Interviewer: Which surface of the target, a tail terminator from Pseudomonadota, does this minibinder cover?

Target: MSQPFDPQVVIDRLKPLQALQSVEGAAEYAAVTNLKDFRVPCAYVLLLQERTDDALARPAGRQRAIVTFGVVVAARNYGDQRGERTLEELRPLLGSVRARLMGWMPEVQGSRPVQWTRGDVLDYNHSTLLWADVYQTQHFIGGNPV

Starting binder: MTIRERLERRYRELMREKDELARRLKAMEAAGDASEEELDAVQEEGWSVARDADFTQFMIEFMISR

The two are predicted to dock like this:
Amino acid sequence: MSQPFDPQVVIDRLKPLQALQSVEGAAEYAAVTNLKDFRVPCAYVLLLQERTDDALARPAGRQRAIVTFGVVVAARNYGDQRGERTLEELRPLLGSVRARLMGWMPEVQGSRPVQWTRGDVLDYNHSTLLWADVYQTQHFIGGNPV
Amino acid sequence: MTIRERLERRYRELMREKDELARRLKAMEAAGDASEEELDAVQEEGWSVARDADFTQFMIEFMISR
Repeated sequence: MSQPFDPQVVIDRLKPLQALQSVEGAAEYAAVTNLKDFRVPCAYVLLLQERTDDALARPAGRQRAIVTFGVVVAARNYGDQRGERTLEELRPLLGSVRARLMGWMPEVQGSRPVQWTRGDVLDYNHSTLLWADVYQTQHFIGGNPV
Repeated sequence: MTIRERLERRYRELMREKDELARRLKAMEAAGDASEEELDAVQEEGWSVARDADFTQFMIEFMISR
């Protein structure tokens, strides 16, 4: 019925955020091999998978189709002892990204509002911190003639 | 043990938990004596474990260093 989820719709959703120098995709992320080479602050939209979770479905209900993607924010690491300054500057960026995505229904057939699931520090060194927030959107399949 | 290896172990643990919850849900449905509230609780726990597994998989796939 529909093409695979295109993470460009998420990139386009985030581009208006002026706090981010840029919003990029998987090719740009893969091209960076050293943490120091990330532009900061930037966000990267990375698709993990599309899957069904039939093992958790009940016979009388629609089947869930799950799209899982992440937004990785690259930010300055200030090197403070417990990361307090680093996280204080990162928090508004994460809040802005989350506010744009949570509850939004991507313009694809059968979408569900985007839900944040979990976030944490993905990677860091002395200059750069990567924070990953992971989201899912869902649409039902089965039980519905479309 | 590296950070990647710890995450991979965690992922396997979460997948086992998800499978156990799926089996419990199917057994409860087959027995036919669980309330809708009880079935919903097990299903929600399973989805929560699945989301944690997806997060762990994301971290493994996209980490740079290590």

Designer: A largely hydrophobic sheet and its neighbouring loops. The binder's second helix lays Phe55, Phe58 and Phe62 across the sheet, while both helices reach the stretch around target Leu56. All structures and binding outcomes here are computed, not measured.

Interviewer: Each trial edits the parent, the best design so far. Is binding preserved in D40V+D54N+Q57S?

Designer: No, predicted binding drops sharply, with no reliable pose. Parent Asp40 and Asp54 form salt bridges with target Arg58 and Arg51, and Gln57 rests on target Leu48. Losing the charges may matter, but the edits aren't separated.

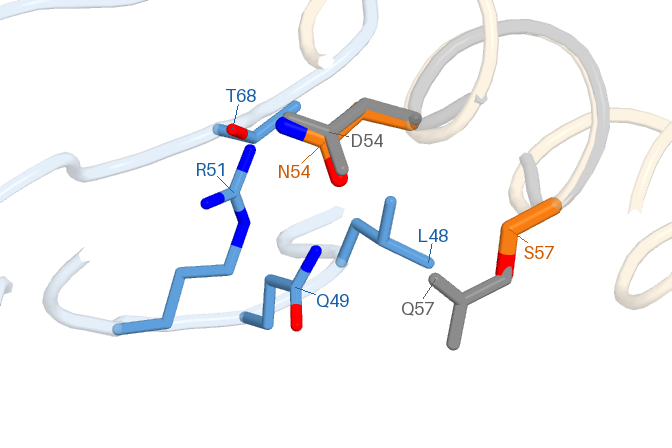
D54N+Q57S is overlaid on the parent's pose, with old side chains gray, new ones orange, and target Leu48, Gln49, Arg51 and Thr68 blue. Throughout, dashed lines are the polar contacts of just the one model drawn; the text counts only contacts that most of the models share.

Interviewer: Will the target be bound less tightly after A22W+Q43Y+W47F?

Designer: Yes, far less tightly in the prediction. Parent Ala22 touches target Ala55, while Gln43 and Trp47 hold target Leu56. The new rings may fit poorly, though their placement is uncertain.

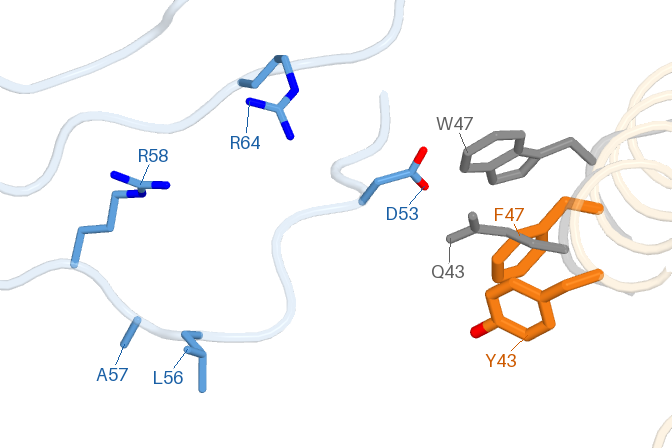
Q43Y+W47F near target Asp53, Leu56 and Arg58.

Interviewer: How does L39F+R51M+M59F stack up against the parent?

Designer: Far behind on predicted binding. Parent Arg51 lies against target Thr117 and Gln136, Met59 meets target Leu122, and Leu39 grazes target Arg58. Without a dependable new pose, the cause stays open.

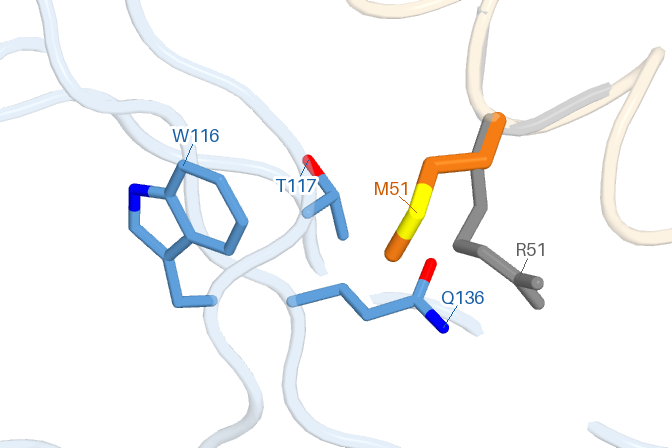
R51M on the parent's pose, near target Thr117 and Gln136.

Interviewer: Is Q43M+M63L+S65T expected to increase affinity?

Designer: No; a large decrease is expected, and the pose is unresolved. Methionine cannot replace binder Gln43's hydrogen bond to target Leu56's backbone, but the other edits, beside target Asp123, could also contribute.

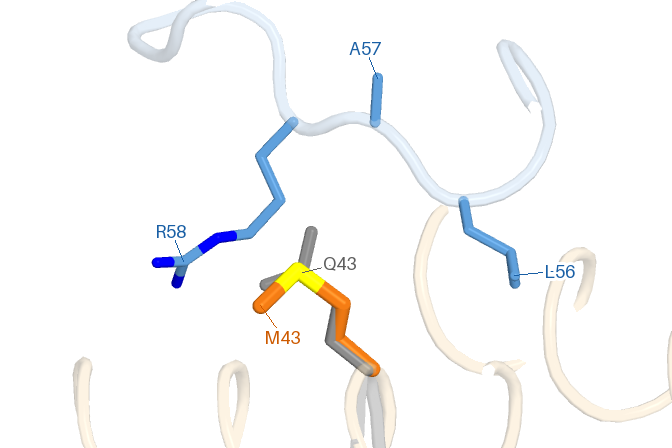
Q43M on the parent's pose, near target Leu56 and Arg58.

Interviewer: Is complex formation favoured or disfavoured by F55L+E61Q?

Designer: Strongly disfavoured, as modelled, with no convincing pose. Parent Phe55 covers target Gly119 and Val134, and Glu61 touches target Leu48. Glycine leaves a flat patch that a ring may cover better than leucine.

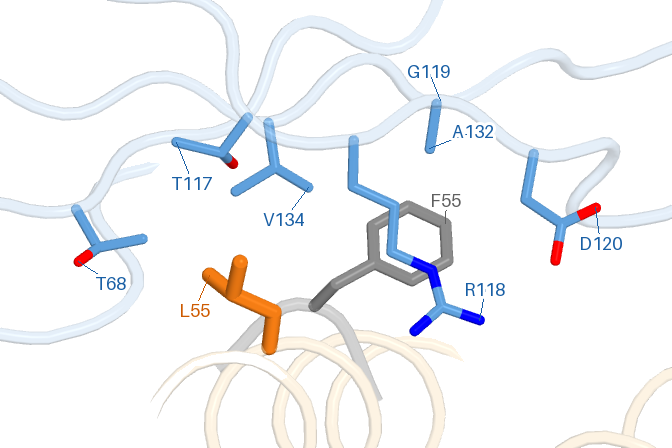
F55L near target Arg118, Gly119 and Val134.

Interviewer: How would you characterise the impact of K18Y+V49A on the bound state?

Designer: It is predicted to be stabilised, making this the parent. Binder Lys18 pairs with target Asp53 but sits near positive target Arg51. Tyr18 instead nestles against target Ala55 and Leu56, plausibly trading repulsion for packing. Binder position 49 makes no lasting contact either way, though it could help indirectly. Binder Trp47 and Arg66 also gain contacts.

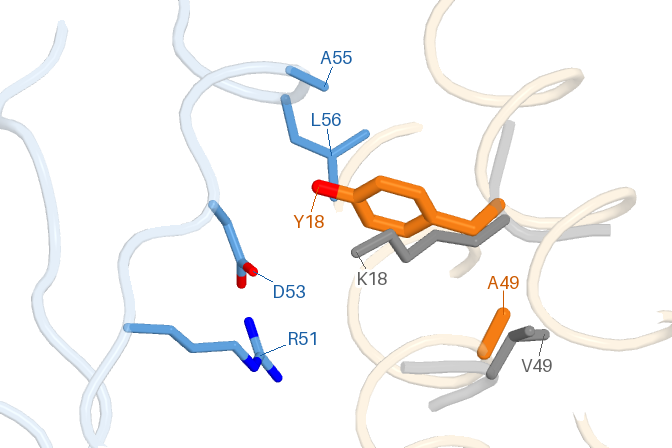
K18Y+V49A with target Arg51, Asp53, Ala55 and Leu56.

Interviewer: Is binding preserved in L25Q+Q57E?

Designer: No, predicted binding is greatly reduced, and no clear pose emerges. Parent Leu25 leans on target Leu56 and Arg58, and Gln57 on target Leu48. Added polarity or charge may suit those leucines poorly.

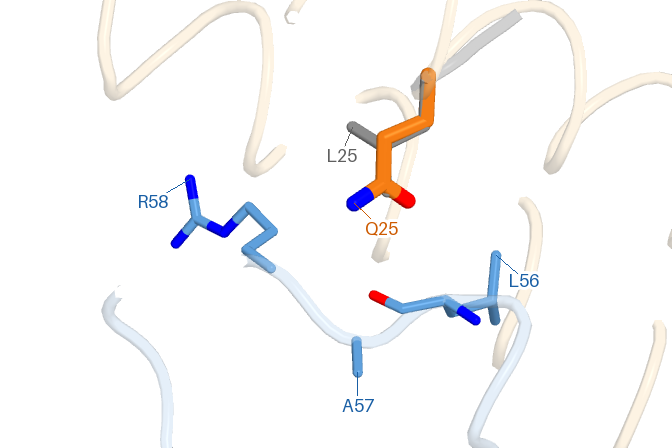
L25Q on the parent's pose, near target Leu56 and Arg58.

Interviewer: Will the target be held less tightly after Y18F+D54E+R66M?

Designer: Yes, much less tightly, as computed, with placement uncertain. Binder Asp54 bonds with target Gln49, Arg51, Thr68 and Gln136, a network that longer glutamate may overshoot. Tyr18's hydroxyl and Arg66's hydrogen-bonding side chain also leave the binder, so no single cause is established.

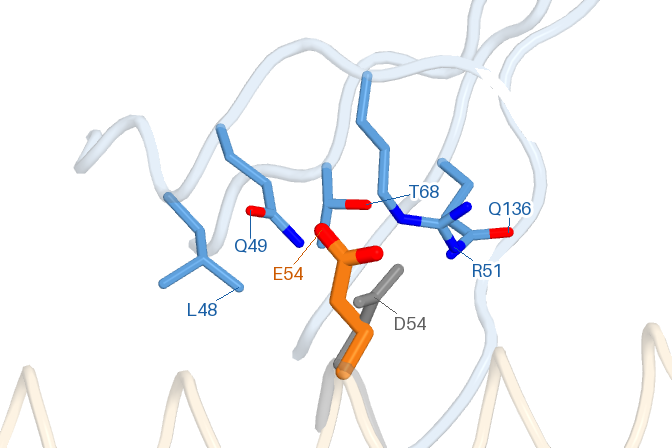
D54E on the parent's pose, near target Gln49, Arg51, Thr68 and Gln136.

Interviewer: How does A50V+F55L compare with the parent?

Designer: Far behind in the prediction, without a trustworthy pose. Valine may crowd target Arg51 and Asp53, which binder Ala50 only brushes. F55L again accompanies a large loss, suggesting the ring matters without isolating it.

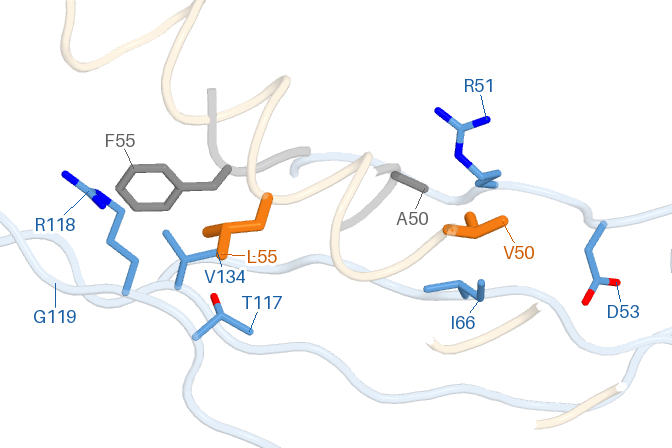
A50V+F55L near target Arg51, Asp53, Gly119 and Val134.

Interviewer: Is L39D+R66Y expected to raise affinity?

Designer: No; a steep fall is expected, with no settled pose. Parent Leu39 contacts target Arg58, and Arg66 hydrogen-bonds to the backbone of target Val121 and Leu122. Aspartate may sacrifice packing, and tyrosine may miss those bonds.

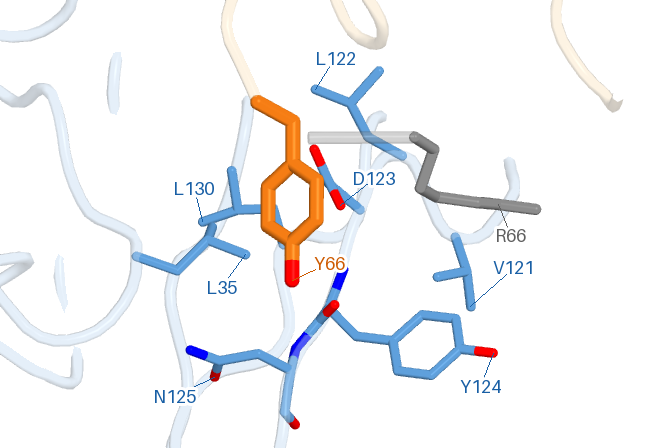
R66Y on the parent's pose, near target Val121, Leu122 and Asp123.

Interviewer: Does A22N+A50G+Q57E favour or disfavour complex formation?

Designer: Formation is predicted to be heavily disfavoured, and the geometry is unclear. The edits put polarity beside target Ala55, charge beside target Leu48 and flexible glycine within a binder helix. Any could hurt.

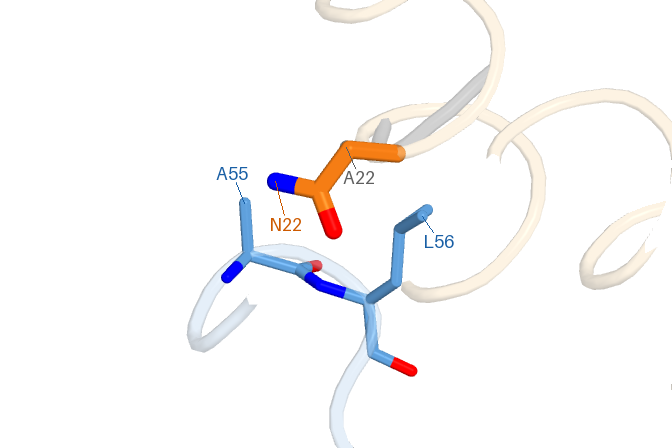
A22N on the parent's pose, near target Ala55 and Leu56.

Interviewer: What does K26R+E61D do to the bound state?

Designer: It destabilises the modelled complex. Binder Arg26 keeps lysine's bond to target Ala55's backbone and adds one to Ala57, while Asp61, like glutamate, skims target Leu48. However, binder Gln57 leaves that leucine and Arg66 loses hydrogen bonds, perhaps outweighing the gain.

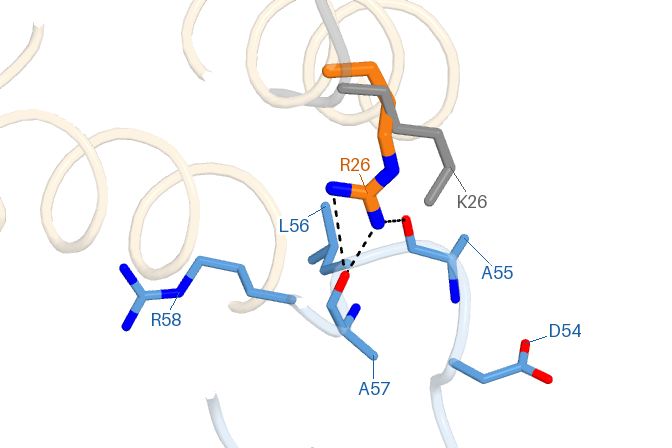
K26R near target Ala55 and Ala57.

Interviewer: Is binding preserved with D40W?

Designer: No, predicted binding is reduced. Tryptophan rests against target Arg62, but the salt bridge to target Arg58 disappears. Binder Gln43 picks up Arg58, while binder Arg66 loses hydrogen bonds. This lone edit suggests charge serves position 40 better than bulk.

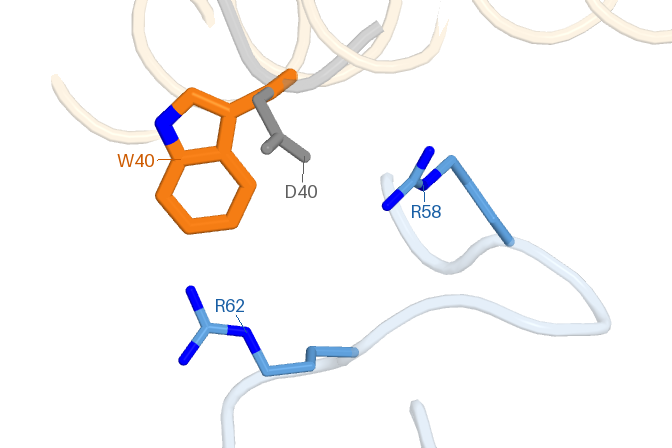
D40W near target Arg58 and Arg62.

Interviewer: Will the target be bound less tightly after G46A+W47F?

Designer: Yes, less tightly, by prediction. Binder Trp47 hydrogen-bonds to target Asp53 and lies against target Leu56 and Arg64. Phenylalanine lacks the ring NH and hardly reaches Leu56, while Ala46 loses glycine's faint contact there. Neighbouring packing loosens too, possibly because the larger ring supports it.

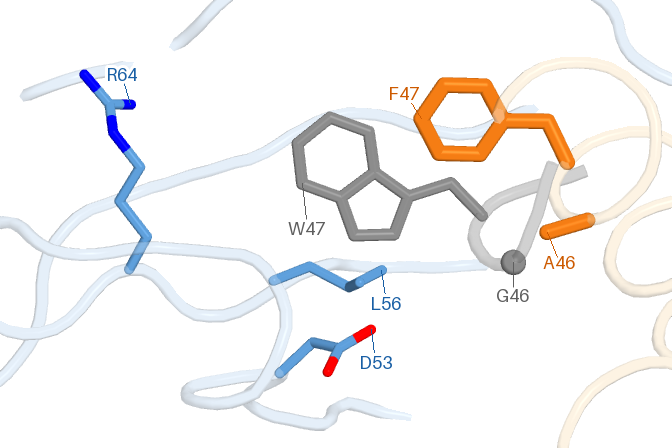
G46A+W47F near target Asp53, Leu56 and Arg64.

Interviewer: Where does Q57Y+F58M stand against the parent?

Designer: Far behind on computed binding, with no credible pose. Parent Phe58 sits among target Leu46, Leu48, Gly70, Val72, Ala132 and Val134. Methionine may fill that hydrophobic hollow poorly, or tyrosine may crowd Leu48.

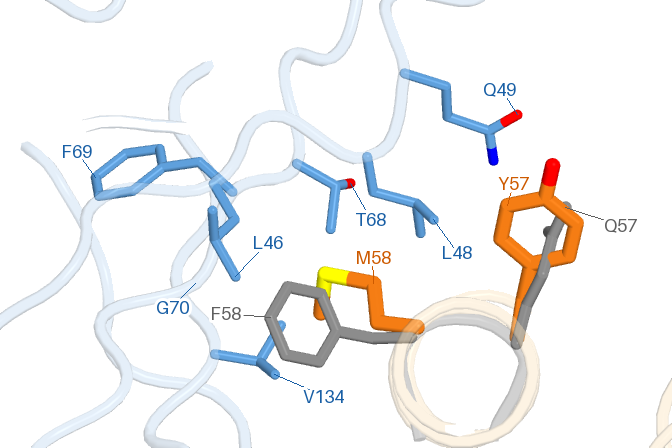
Q57Y+F58M on the parent's pose, near target Leu46, Leu48, Gly70 and Val134.

Interviewer: Is M63R expected to increase affinity?

Designer: Yes, an increase is expected, and this becomes the parent. Methionine only grazes target Leu122 and Asp123, whereas arginine hydrogen-bonds to Leu122's backbone and forms a salt bridge with Asp123. That pairing probably outweighs the contacts lost by binder Arg51 and Arg66.

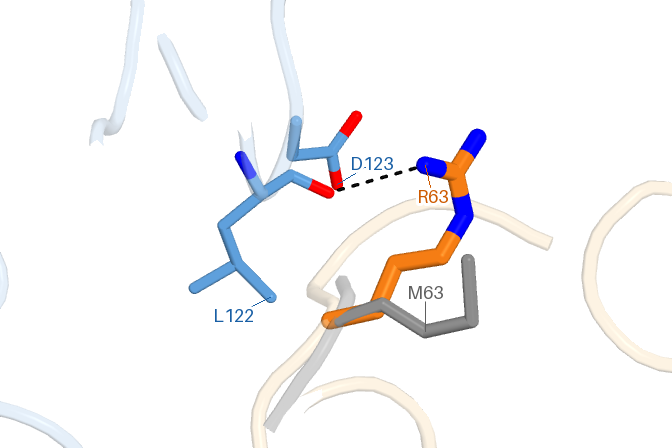
M63R near target Leu122 and Asp123.

Interviewer: Is complex formation favoured or disfavoured by R10E+E61R+I64K?

Designer: Favoured in the prediction, so these edits are kept. Binder Arg61 turns a marginal contact with target Leu48 into packing and a hydrogen bond to its backbone. Lys64 retains isoleucine's packing against target Tyr29, Leu35 and Phe38, adding bonds to the Tyr29 and Val32 backbones. Position 10, previously out of contact, just reaches target Arg118, while binder Asp54 loses its bond to target Thr68. Long side chains that both pack and donate hydrogen bonds may explain the gain, though no edit is isolated.

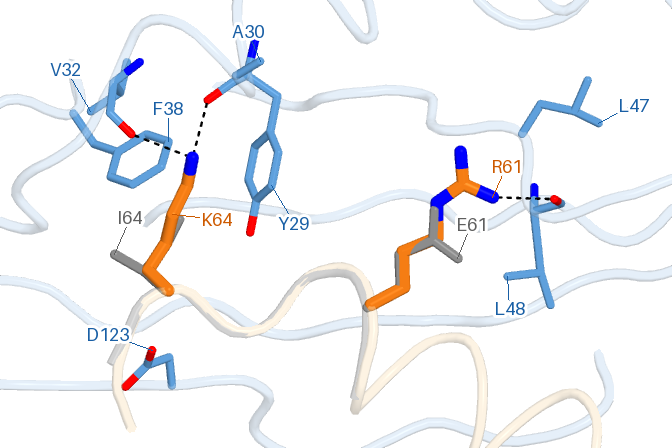
E61R+I64K near target Tyr29, Val32, Phe38 and Leu48.

Interviewer: Which design comes out best?

Designer: The one carrying R10E+K18Y+V49A+E61R+M63R+I64K, with a confidently modelled interface and far better predicted binding than the start.

Final binder: MTIRERLEREYRELMREYDELARRLKAMEAAGDASEEELDAVQEEGWSAARDADFTQFMIRFRKSR

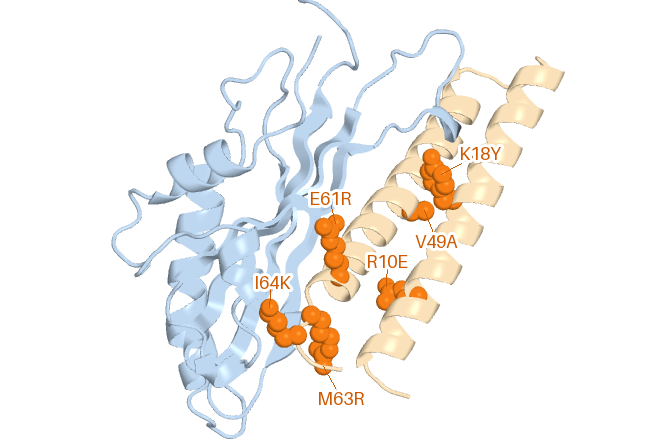
The final complex, with the target pale blue, the binder pale orange and side chains that differ from the start as orange spheres.

Interviewer: What does this target want from a binder?

Designer: The predictions favour aromatic binder residues at 55, 58 and 62 over the sheet, with Tyr18, Leu25, Gln43 and Trp47 around target Leu56. They favour aspartates at 40 and 54, facing target Arg58 and Arg51, and long basic side chains at 61, 63 and 64 that reach exposed target backbone or Asp123.

They discourage shrinking the rings at 47 and 55, replacing Phe58 or those aspartates, and adding polarity at 25 or an acid at 57. Only positions 40 and 63 are edited alone, so the rest is inferred from combined edits and contacts.